Engineer: Which surface of the target does this antibody Fv cover?

Analyst: It covers a patch of helix, strand and loop where arginines lie among hydrophobic side chains. The target is a DtxR family transcriptional regulator (Mn-dependent transcriptional regulator/ferrous iron transport protein A) from Thermoactinomycetaceae, or one domain of it. All structures and outcomes here are computed predictions, not measurements.

Engineer: The target sequence is: MSECRVGTKGRIKNVQLKESYRNRVMDLGLTPGTEIEVVRKALLGDPIVIRFRGYQMGFRRSDVKGIQIETGN

The starting antibody, numbered sequentially along each chain, is: VH: QVQLQESGPGLVKPSETLSLTCAVSGHSISKDDNLGWIRQPPGRGLEWIGSILYDGRAFTNPSLKSRATISVDTSKNQFSLKLNSVTAADTAVYYCARRMSYEGGKLYWGQGTLVTVSS VL: DIQLTQSPSFLSASVGDRVTIICRASQGFYIILAWYQQKPGKAPKLLIYATDSLESGVPSRFSGSGSGTEFTLTISSLQPEDFATYYCQQLQMPPYTFGQGTKVEIK

Predicted structure:
């Protein structure tokens, strides 16, 4: 996921983040099957901002490695 | 241009319910909207009251959780705040707000409406 | 919940001064941050969004920076019209909390 370009859309396949982080973002709906979109990347590619279920959240590249997506849906 | 306009009574009696509506124009409320309420007591700082999504999932500030209810009516292109059991401490300018997911996640503000809680 | 603390709460400065206001977050995960200017009797005006992006129509003397839990708003050369109260707000996750504000007075 960290290599996705702005405008990439996909569905969450798996979420492997730190427990405190994971629990909070999963409560907001960042869960398997949820549609997401990459809406912004900083000039250096860190952080990556994603949109899901009406939220926008920023992630460091190291954090977003634990988020796997399926594209094409 | 998207515009937000608060409406509702400017005076509310203690122990009653404060009720405000935000009309959204220039944009239809959609699944990508995060809609919220902010208040500011006179001479004091800004306080986030809570927010709601298109599908009715809401999050309120824990300090107000038991008293605040936020709702959305997509058929009227409006969303609302109810704050029950008000006291003088709830006197504030109330703003509605909308977060746009495609413009850097900016928060767009209504003009604000003063609500006074007084006998 | 993410709490934001601004420093200083009050600042007195002269026209032409460089002013720096700090916003510190209580948690260390990524923070999407905005800065606002508010003048008496007016709604807050957006200055900076997404930590360091200047809002359209805002003078270039305003800039934002920061990472981790510490963020700054800088006014490179204070002007008479910059007398106002400044707020930070985090937009990473609800509740989208504000700092307590920094009042800037011109000497």
């Amino acid at each position: 996921m960290s290599e996705c370009r702005v405008g990439t859309k996909g569905r969450i396949k798996n979420v492997q983040l730190k427990e405190s982080y994971r629990n909070r973002v999963m409560d907001l709906g960042l869960t398997p099957g949820t549609e997401i979109e990459v809406v912004r990347k900083a000039l250096l590619g860190d952080p990556i901002v994603i949109r899901f279920r009406g939220y926008q959240m920023g992630f460091r590249r190291s954090d977003v490695k634990g988020i796997q997506i399926e594209t094409g849906n | 241009q998207v515009q937000l306009q608060e409406s509702g009574p400017g005076l509310v009696k203690p122990s009653e319910t404060l009720s405000l509506t935000c009309a959204v124009s220039g944009h239809s409320i959609s699944k990508d909207d995060n809609l919220g309420w902010i208040r500011q007591p006179p001479g004091r700082g800004l306080e986030w009251i809570g927010s709601i999504l298109y599908d009715g999932r809401a999050f309120t500030n824990p300090s107000l959780k038991s008293r605040a209810t936020i709702s959305v009516d997509t058929s009227k292109n409006q969303f609302s705040l109810k704050l029950n059991s008000v006291t003088a401490a709830d006197t504030a300018v109330y703003y509605c707000a909308r977060r746009m997911s495609y413009e850097g996640g900016k928060l767009y503000w209504g003009q604000g409406t003063l609500v006074t809680v007084s006998s | 919940d993410i709490q934001l603390t601004q420093s200083p709460s009050f600042l007195s400065a002269s026209v032409g001064d460089r002013v720096t206001i700090i916003c510190r977050a209580s948690q260390g995960f990524y923070i999407i941050l905005a800065w606002y200017q508010q003048k008496p009797g007016k709604a807050p005006k957006l200055l900076i969004y997404a930590t360091d992006s200047l809002e359209s129509g805002v003078p270039s003397r305003f800039s934002g920076s920061g990472s981790g839990t510490e963020f700054t708003l800088t006014i490179s050369s204070l002007q008479p019209e910059d007398f106002a109260t400044y707020y930070c707000q985090q937009l990473q996750m609800p509740p989208y909390t504000f700092g307590q504000g920094t009042k800037v007075e011109i000497k």

The first round combines heavy-chain N34V and F59A with light-chain Y30F and P95L. What happens?

Analyst: Heavy-chain Asn34 grazes target Gly54 and Tyr55, and heavy-chain Phe59 rests on target Leu28 and Tyr55. Light-chain Tyr30 lies against target Pro47 and Gly58, while light-chain Pro95 has no lasting contact. The set is a large predicted loss, so the starting design remains the template, the best so far. No reliable pose emerges, and no single replacement can be blamed.

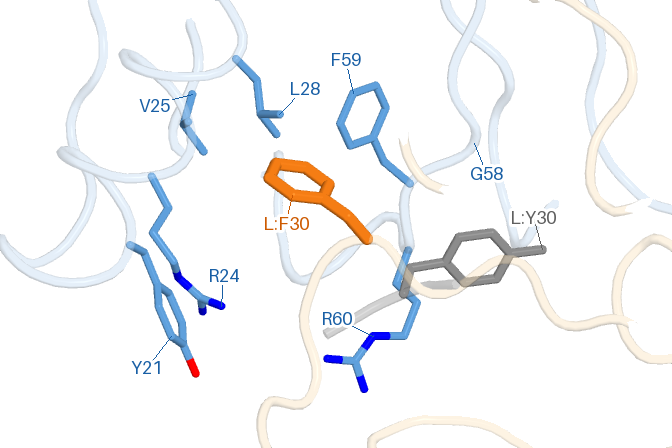
Light-chain Y30F, old side chain gray and new orange, with target residues including Tyr21, Gly58 and Arg60 in blue. These views use one predicted model apiece and draw its polar contacts as dashes; some don't hold up in repeat predictions, and the text doesn't count them.

Engineer: What about heavy-chain D32Y?

Analyst: The aspartate forms a salt bridge with target Arg51. Predicted affinity is about unchanged, and the template stays. The tyrosine lies against that arginine, perhaps trading charge pairing for comparable packing. Elsewhere, light-chain Phe29 gains contacts, while heavy-chain Arg57 and light-chain Gly28 lose hydrogen bonds.

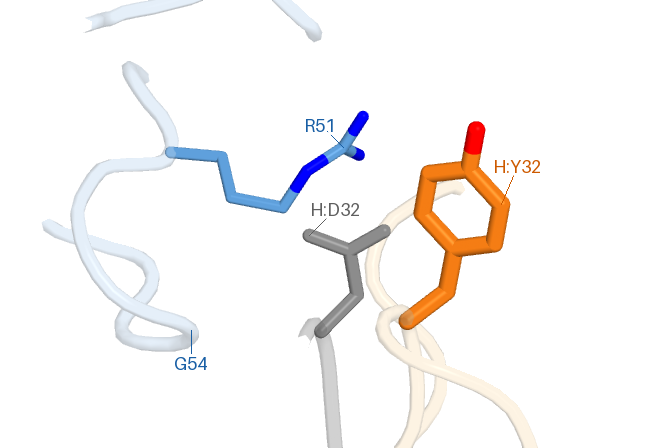
Heavy-chain D32Y with target Arg51 and Gly54.

Engineer: And heavy-chain F59K?

Analyst: This CDR-H2 phenylalanine covers target Leu28 and Tyr55. Predicted binding is stronger, and F59K enters the template. The lysine only brushes those residues, and hydrogen bonds to target Leu28, Gln56 and Arg60 disappear elsewhere, so the contacts do not explain the gain.

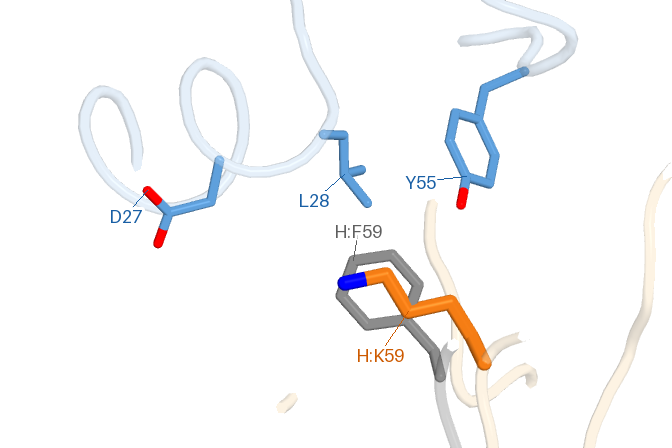
Heavy-chain F59K with target Asp27, Leu28 and Tyr55.

Engineer: How do heavy-chain D32Y and R99W fare with light-chain Q92L and P94V?

Analyst: Heavy-chain Asp32 pairs with target Arg51, and heavy-chain Arg99 skims target Gln56. Light-chain Gln92 contacts target Met57 and hydrogen-bonds to the target's Gly58 backbone, while light-chain Pro94 sits on target Leu28 and Tyr55. The calculation strongly disfavors the combination. It yields no trustworthy pose. Leucine cannot make glutamine's side-chain hydrogen bond, which is one possible cause among several.

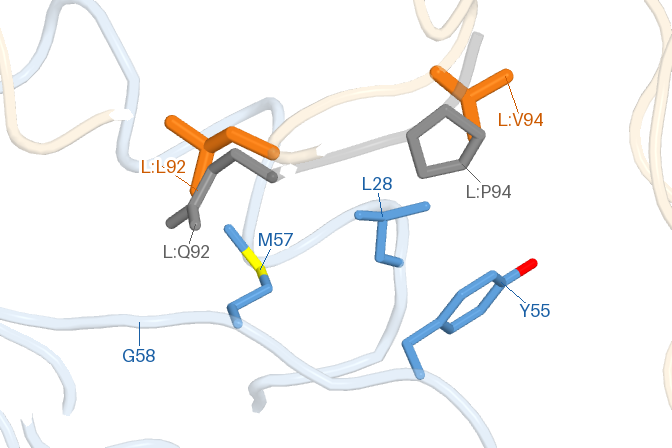
Light-chain Q92L and P94V overlaid on the template's pose, with target Leu28, Tyr55, Met57 and Gly58.

Engineer: What does heavy-chain D32Y do alone on this template?

Analyst: It again removes the salt bridge to target Arg51. This time predicted affinity falls sharply, and no dependable pose remains. Only heavy-chain F59K separates this round from the earlier single replacement, so the tyrosine's effect appears to depend on the surrounding sequence.

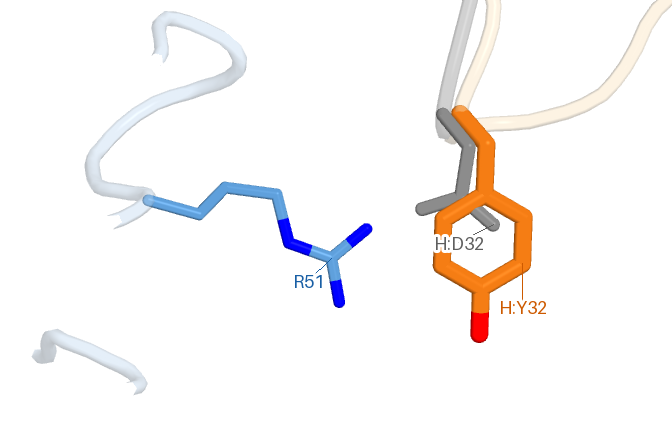
Heavy-chain D32Y overlaid on the template's pose, with target Arg51.

Engineer: And light-chain P94T?

Analyst: This CDR-L3 proline sits against target Leu28, on a helix, and target Tyr55, on a strand. The variant is expected to be a much weaker binder. It cannot be placed with confidence. Proline probably supplies both a nonpolar surface and a loop shape that threonine does not reproduce.

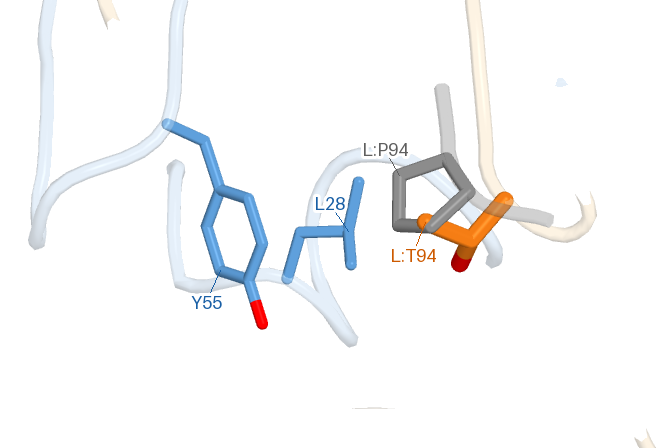
Light-chain P94T overlaid on the template's pose, with target Leu28 and Tyr55.

Engineer: Next come heavy-chain D32Y, L53I and R57N with light-chain S53K.

Analyst: Heavy-chain Asp32 pairs with target Arg51, and heavy-chain Leu53 covers target Gly54 and Tyr55. Heavy-chain Arg57 touches target Arg53 and hydrogen-bonds to its backbone, bringing positive charges together. Light-chain Ser53 has no persistent contact in this template. The result is a predicted gain, and all four replacements carry forward.

Heavy-chain Tyr32 and Tyr102 now lie against target Arg51. Heavy-chain Ile53 extends its packing to target Arg53, heavy-chain Asn57 only grazes the target, and heavy-chain Asp55 recovers the salt bridge to target Arg53 seen at the start. Less repulsion around that arginine may help, although light-chain Lys53 puts a new positive charge near target Arg40. The credit cannot be divided.

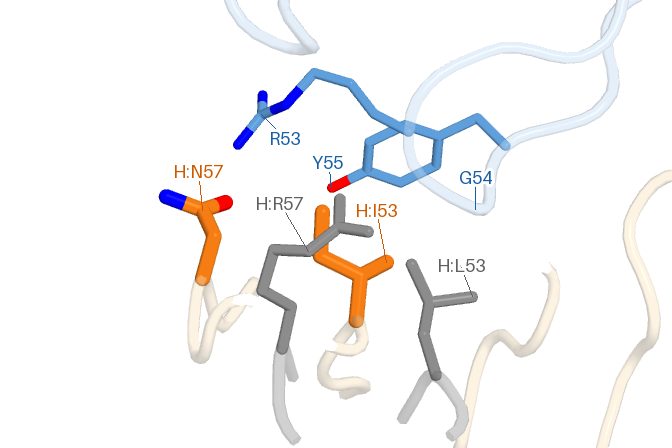
Heavy-chain L53I and R57N with target Arg53, Gly54 and Tyr55.

Engineer: What of heavy-chain M100Q and S101Y with light-chain F29W and Y30Q?

Analyst: In CDR-H3, heavy-chain Met100 and Ser101 make backbone hydrogen bonds to target Gln56, and the serine also touches target Arg51. Light-chain Phe29 meets target Tyr21, and light-chain Tyr30 covers target Pro47 and Gly58. Predicted binding is far weaker, with no credible pose. The larger rings may crowd the interface, or the lost tyrosine may matter.

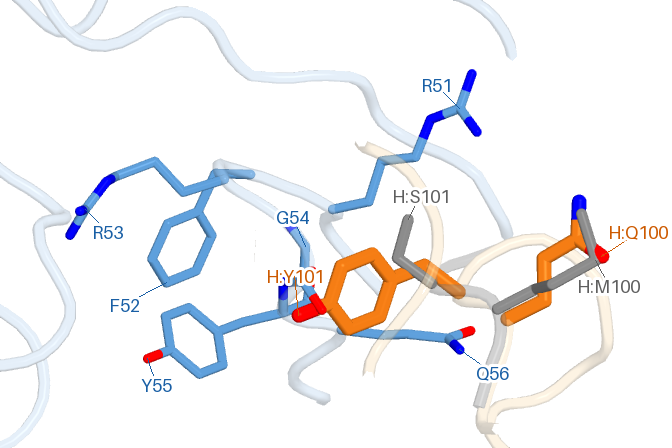
Heavy-chain S101Y and M100Q overlaid on the template's pose, with target Arg51, Tyr55 and Gln56.

Engineer: And heavy-chain Y32I, I53M and D55N with light-chain Y30W?

Analyst: Heavy-chain Tyr32 contacts target Arg51, heavy-chain Ile53 spans target Arg53 to Tyr55, and heavy-chain Asp55 pairs with target Arg53. Light-chain Tyr30 still covers target Pro47 and Gly58. This round brings a large predicted loss and leaves the pose uncertain. Asparagine cannot keep the salt bridge, but the altered packing could equally be responsible.

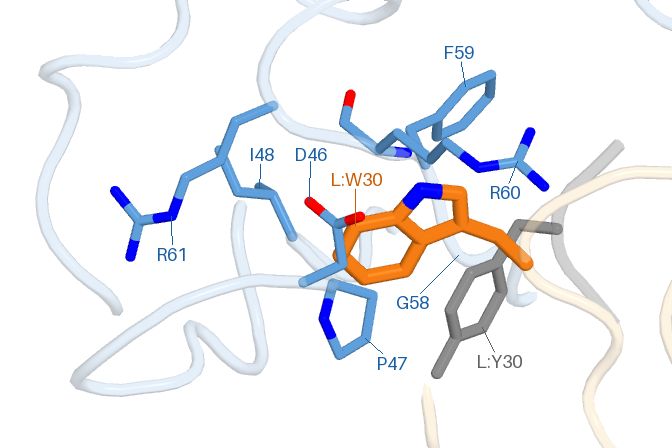
Light-chain Y30W overlaid on the template's pose, with target Pro47, Gly58 and Arg60.

Engineer: Suppose heavy-chain Y32D and K59A join light-chain Q92E and P94I.

Analyst: Heavy-chain Tyr32 rests on target Arg51, and heavy-chain Lys59 now hydrogen-bonds to the backbone of target Asp27. Light-chain Gln92 engages target Met57 and Gly58, and light-chain Pro94 meets target Leu28 and Tyr55. Predicted affinity falls steeply, with no reliable pose to inspect. Every variant lacking that proline fares similarly, so its removal is a plausible contributor.

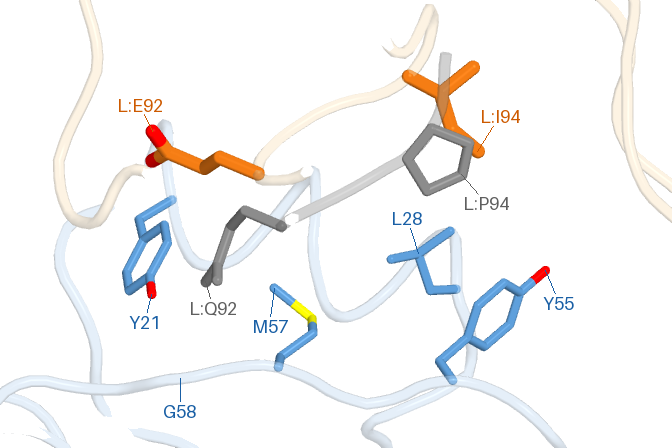
Light-chain Q92E and P94I overlaid on the template's pose, with target Leu28, Tyr55, Met57 and Gly58.

Engineer: What does light-chain T51N do?

Analyst: This CDR-L2 threonine has no lasting contact with the target. The calculation favors the replacement, and it joins the template. Asparagine makes no steady contact either, so the interface offers no explanation.

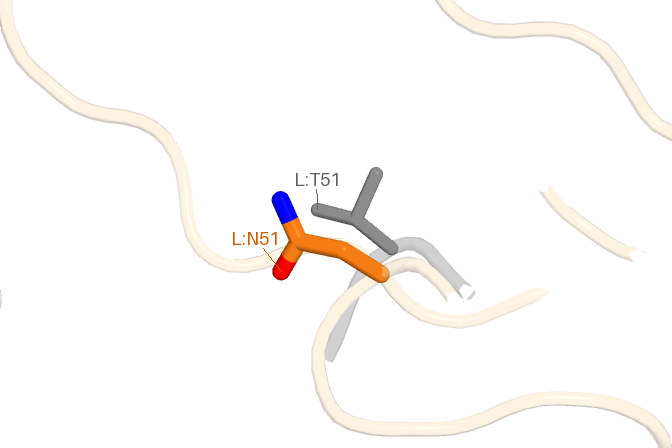
Light-chain T51N, with no target residue close enough to draw.

Engineer: And heavy-chain E103D?

Analyst: The glutamate, in CDR-H3, has no regular partner on the target. Predicted binding holds level, and the template is kept. Aspartate also lacks a partner, which may be why shortening the side chain matters little. Heavy-chain Arg99 gains packing with target Gln56, and heavy-chain Gly104 a backbone hydrogen bond to target Arg40, without evident benefit.

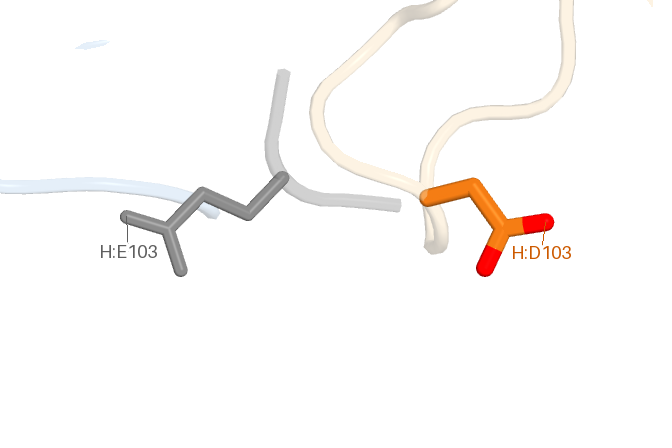
Heavy-chain E103D, the old binder overlaid on the new pose, with no target residue close enough to draw.

Engineer: How about light-chain G28D?

Analyst: This CDR-L1 glycine makes a backbone hydrogen bond to target Arg60. There is no clear predicted gain or loss, so glycine stays. Aspartate keeps the bond and adds a salt bridge to the same arginine, while light-chain Tyr30 broadens its packing. The cost of stripping water from the charges may offset their attraction.

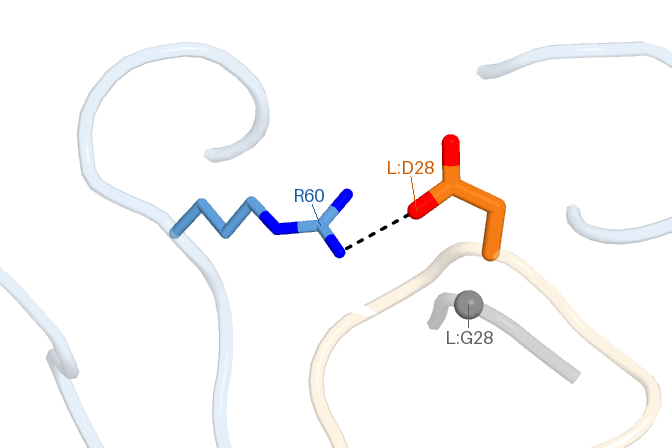
Light-chain G28D with target Arg60.

Engineer: What follows from light-chain Y96L?

Analyst: This CDR-L3 tyrosine only brushes target Tyr55. The variant is expected to be a weaker binder and is set aside. Leucine has no steady contact, and light-chain Pro94 loses its packing with target Tyr55, although heavy-chain Ser101 gains some with target Gln56. The ring may brace the proline from within the antibody.

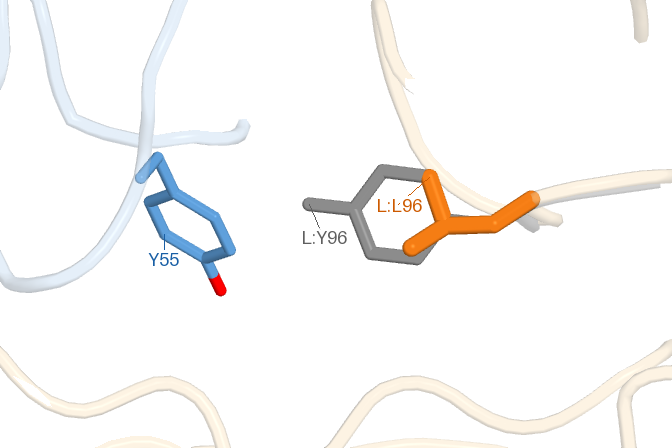
Light-chain Y96L with target Tyr55.

Engineer: And heavy-chain M100E?

Analyst: The methionine hydrogen-bonds through its backbone to target Gln56. Predicted affinity hardly moves, and the template stands. Glutamate keeps that bond, presumably because a main-chain contact asks little of the side chain.

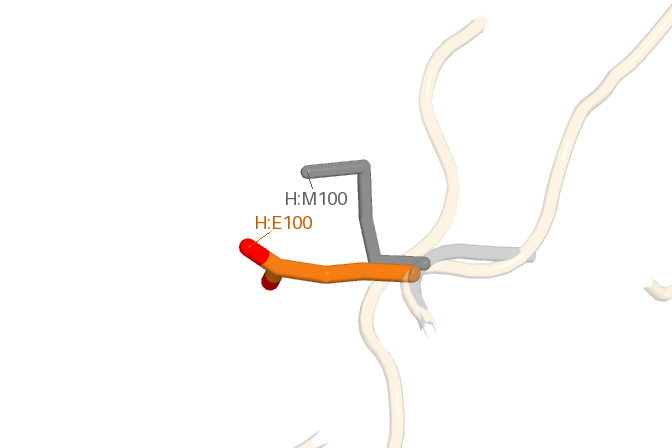
Heavy-chain M100E, with no target residue close enough to draw.

Engineer: What about light-chain Y30D?

Analyst: The tyrosine lies over target Pro47 and Gly58. Its replacement is heavily disfavored by the calculation, and no convincing pose forms. Proline and glycine offer a surface suited to a flat ring, which a short, charged aspartate probably cannot cover. Phenylalanine, glutamine and tryptophan here also accompany large predicted losses, but only alongside other replacements.

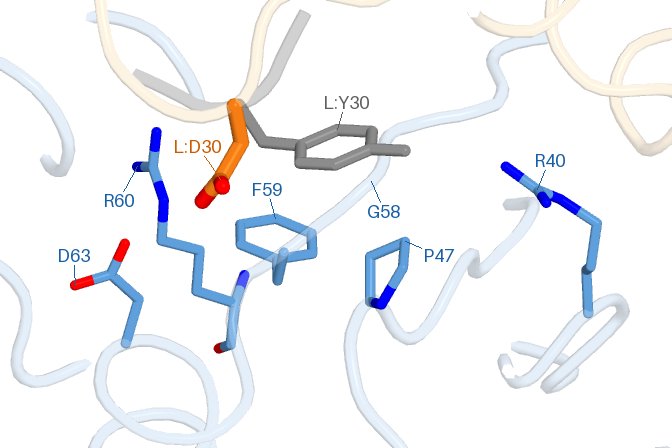
Light-chain Y30D overlaid on the template's pose, with target Pro47, Gly58 and Arg60.

Engineer: Which design comes out best overall?

Analyst: It is the template carrying heavy-chain D32Y, L53I, R57N and F59K with light-chain T51N and S53K. Its predicted binding is far stronger than the starting design's, and its interface is modelled with confidence.

Its sequence is: VH: QVQLQESGPGLVKPSETLSLTCAVSGHSISKYDNLGWIRQPPGRGLEWIGSIIYDGNAKTNPSLKSRATISVDTSKNQFSLKLNSVTAADTAVYYCARRMSYEGGKLYWGQGTLVTVSS VL: DIQLTQSPSFLSASVGDRVTIICRASQGFYIILAWYQQKPGKAPKLLIYANDKLESGVPSRFSGSGSGTEFTLTISSLQPEDFATYYCQQLQMPPYTFGQGTKVEIK

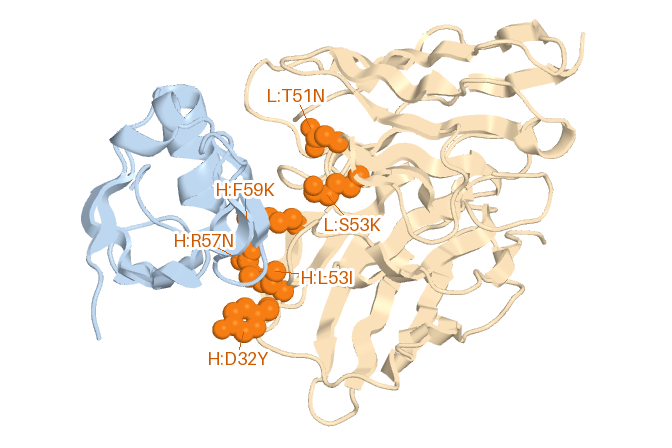
The whole final complex, target pale blue and binder pale orange, with side chains that differ from the start as orange spheres.

Engineer: So what does this target want from a binder?

Analyst: Most clearly, the predictions favor light-chain rings: Tyr30 over target Pro47 and Gly58, Pro94 against target Leu28 and Tyr55, and light-chain Tyr96 nearby. Nonpolar light-chain Phe29, Ile32 and Met93 together cover target Tyr21, Arg24, Met57 and Phe59, while light-chain Gln92 supplies an amide for the backbone of target Gly58.

On the heavy chain, they favor aromatic Tyr32, branched Ile53, acidic Asp55 and neutral Asn57 as a group around target Arg51 and Arg53. They also prefer heavy-chain Lys59 and light-chain Asn51, for unclear reasons. Heavy-chain Asn34 hydrogen-bonds to the backbone of target Gly54, while heavy-chain Met100 and light-chain Gly28 contribute through their own backbones.

The predictions argue against giving up the light-chain rings, counting on an extra salt bridge to help, or assuming that a replacement tolerated in one template will suit another.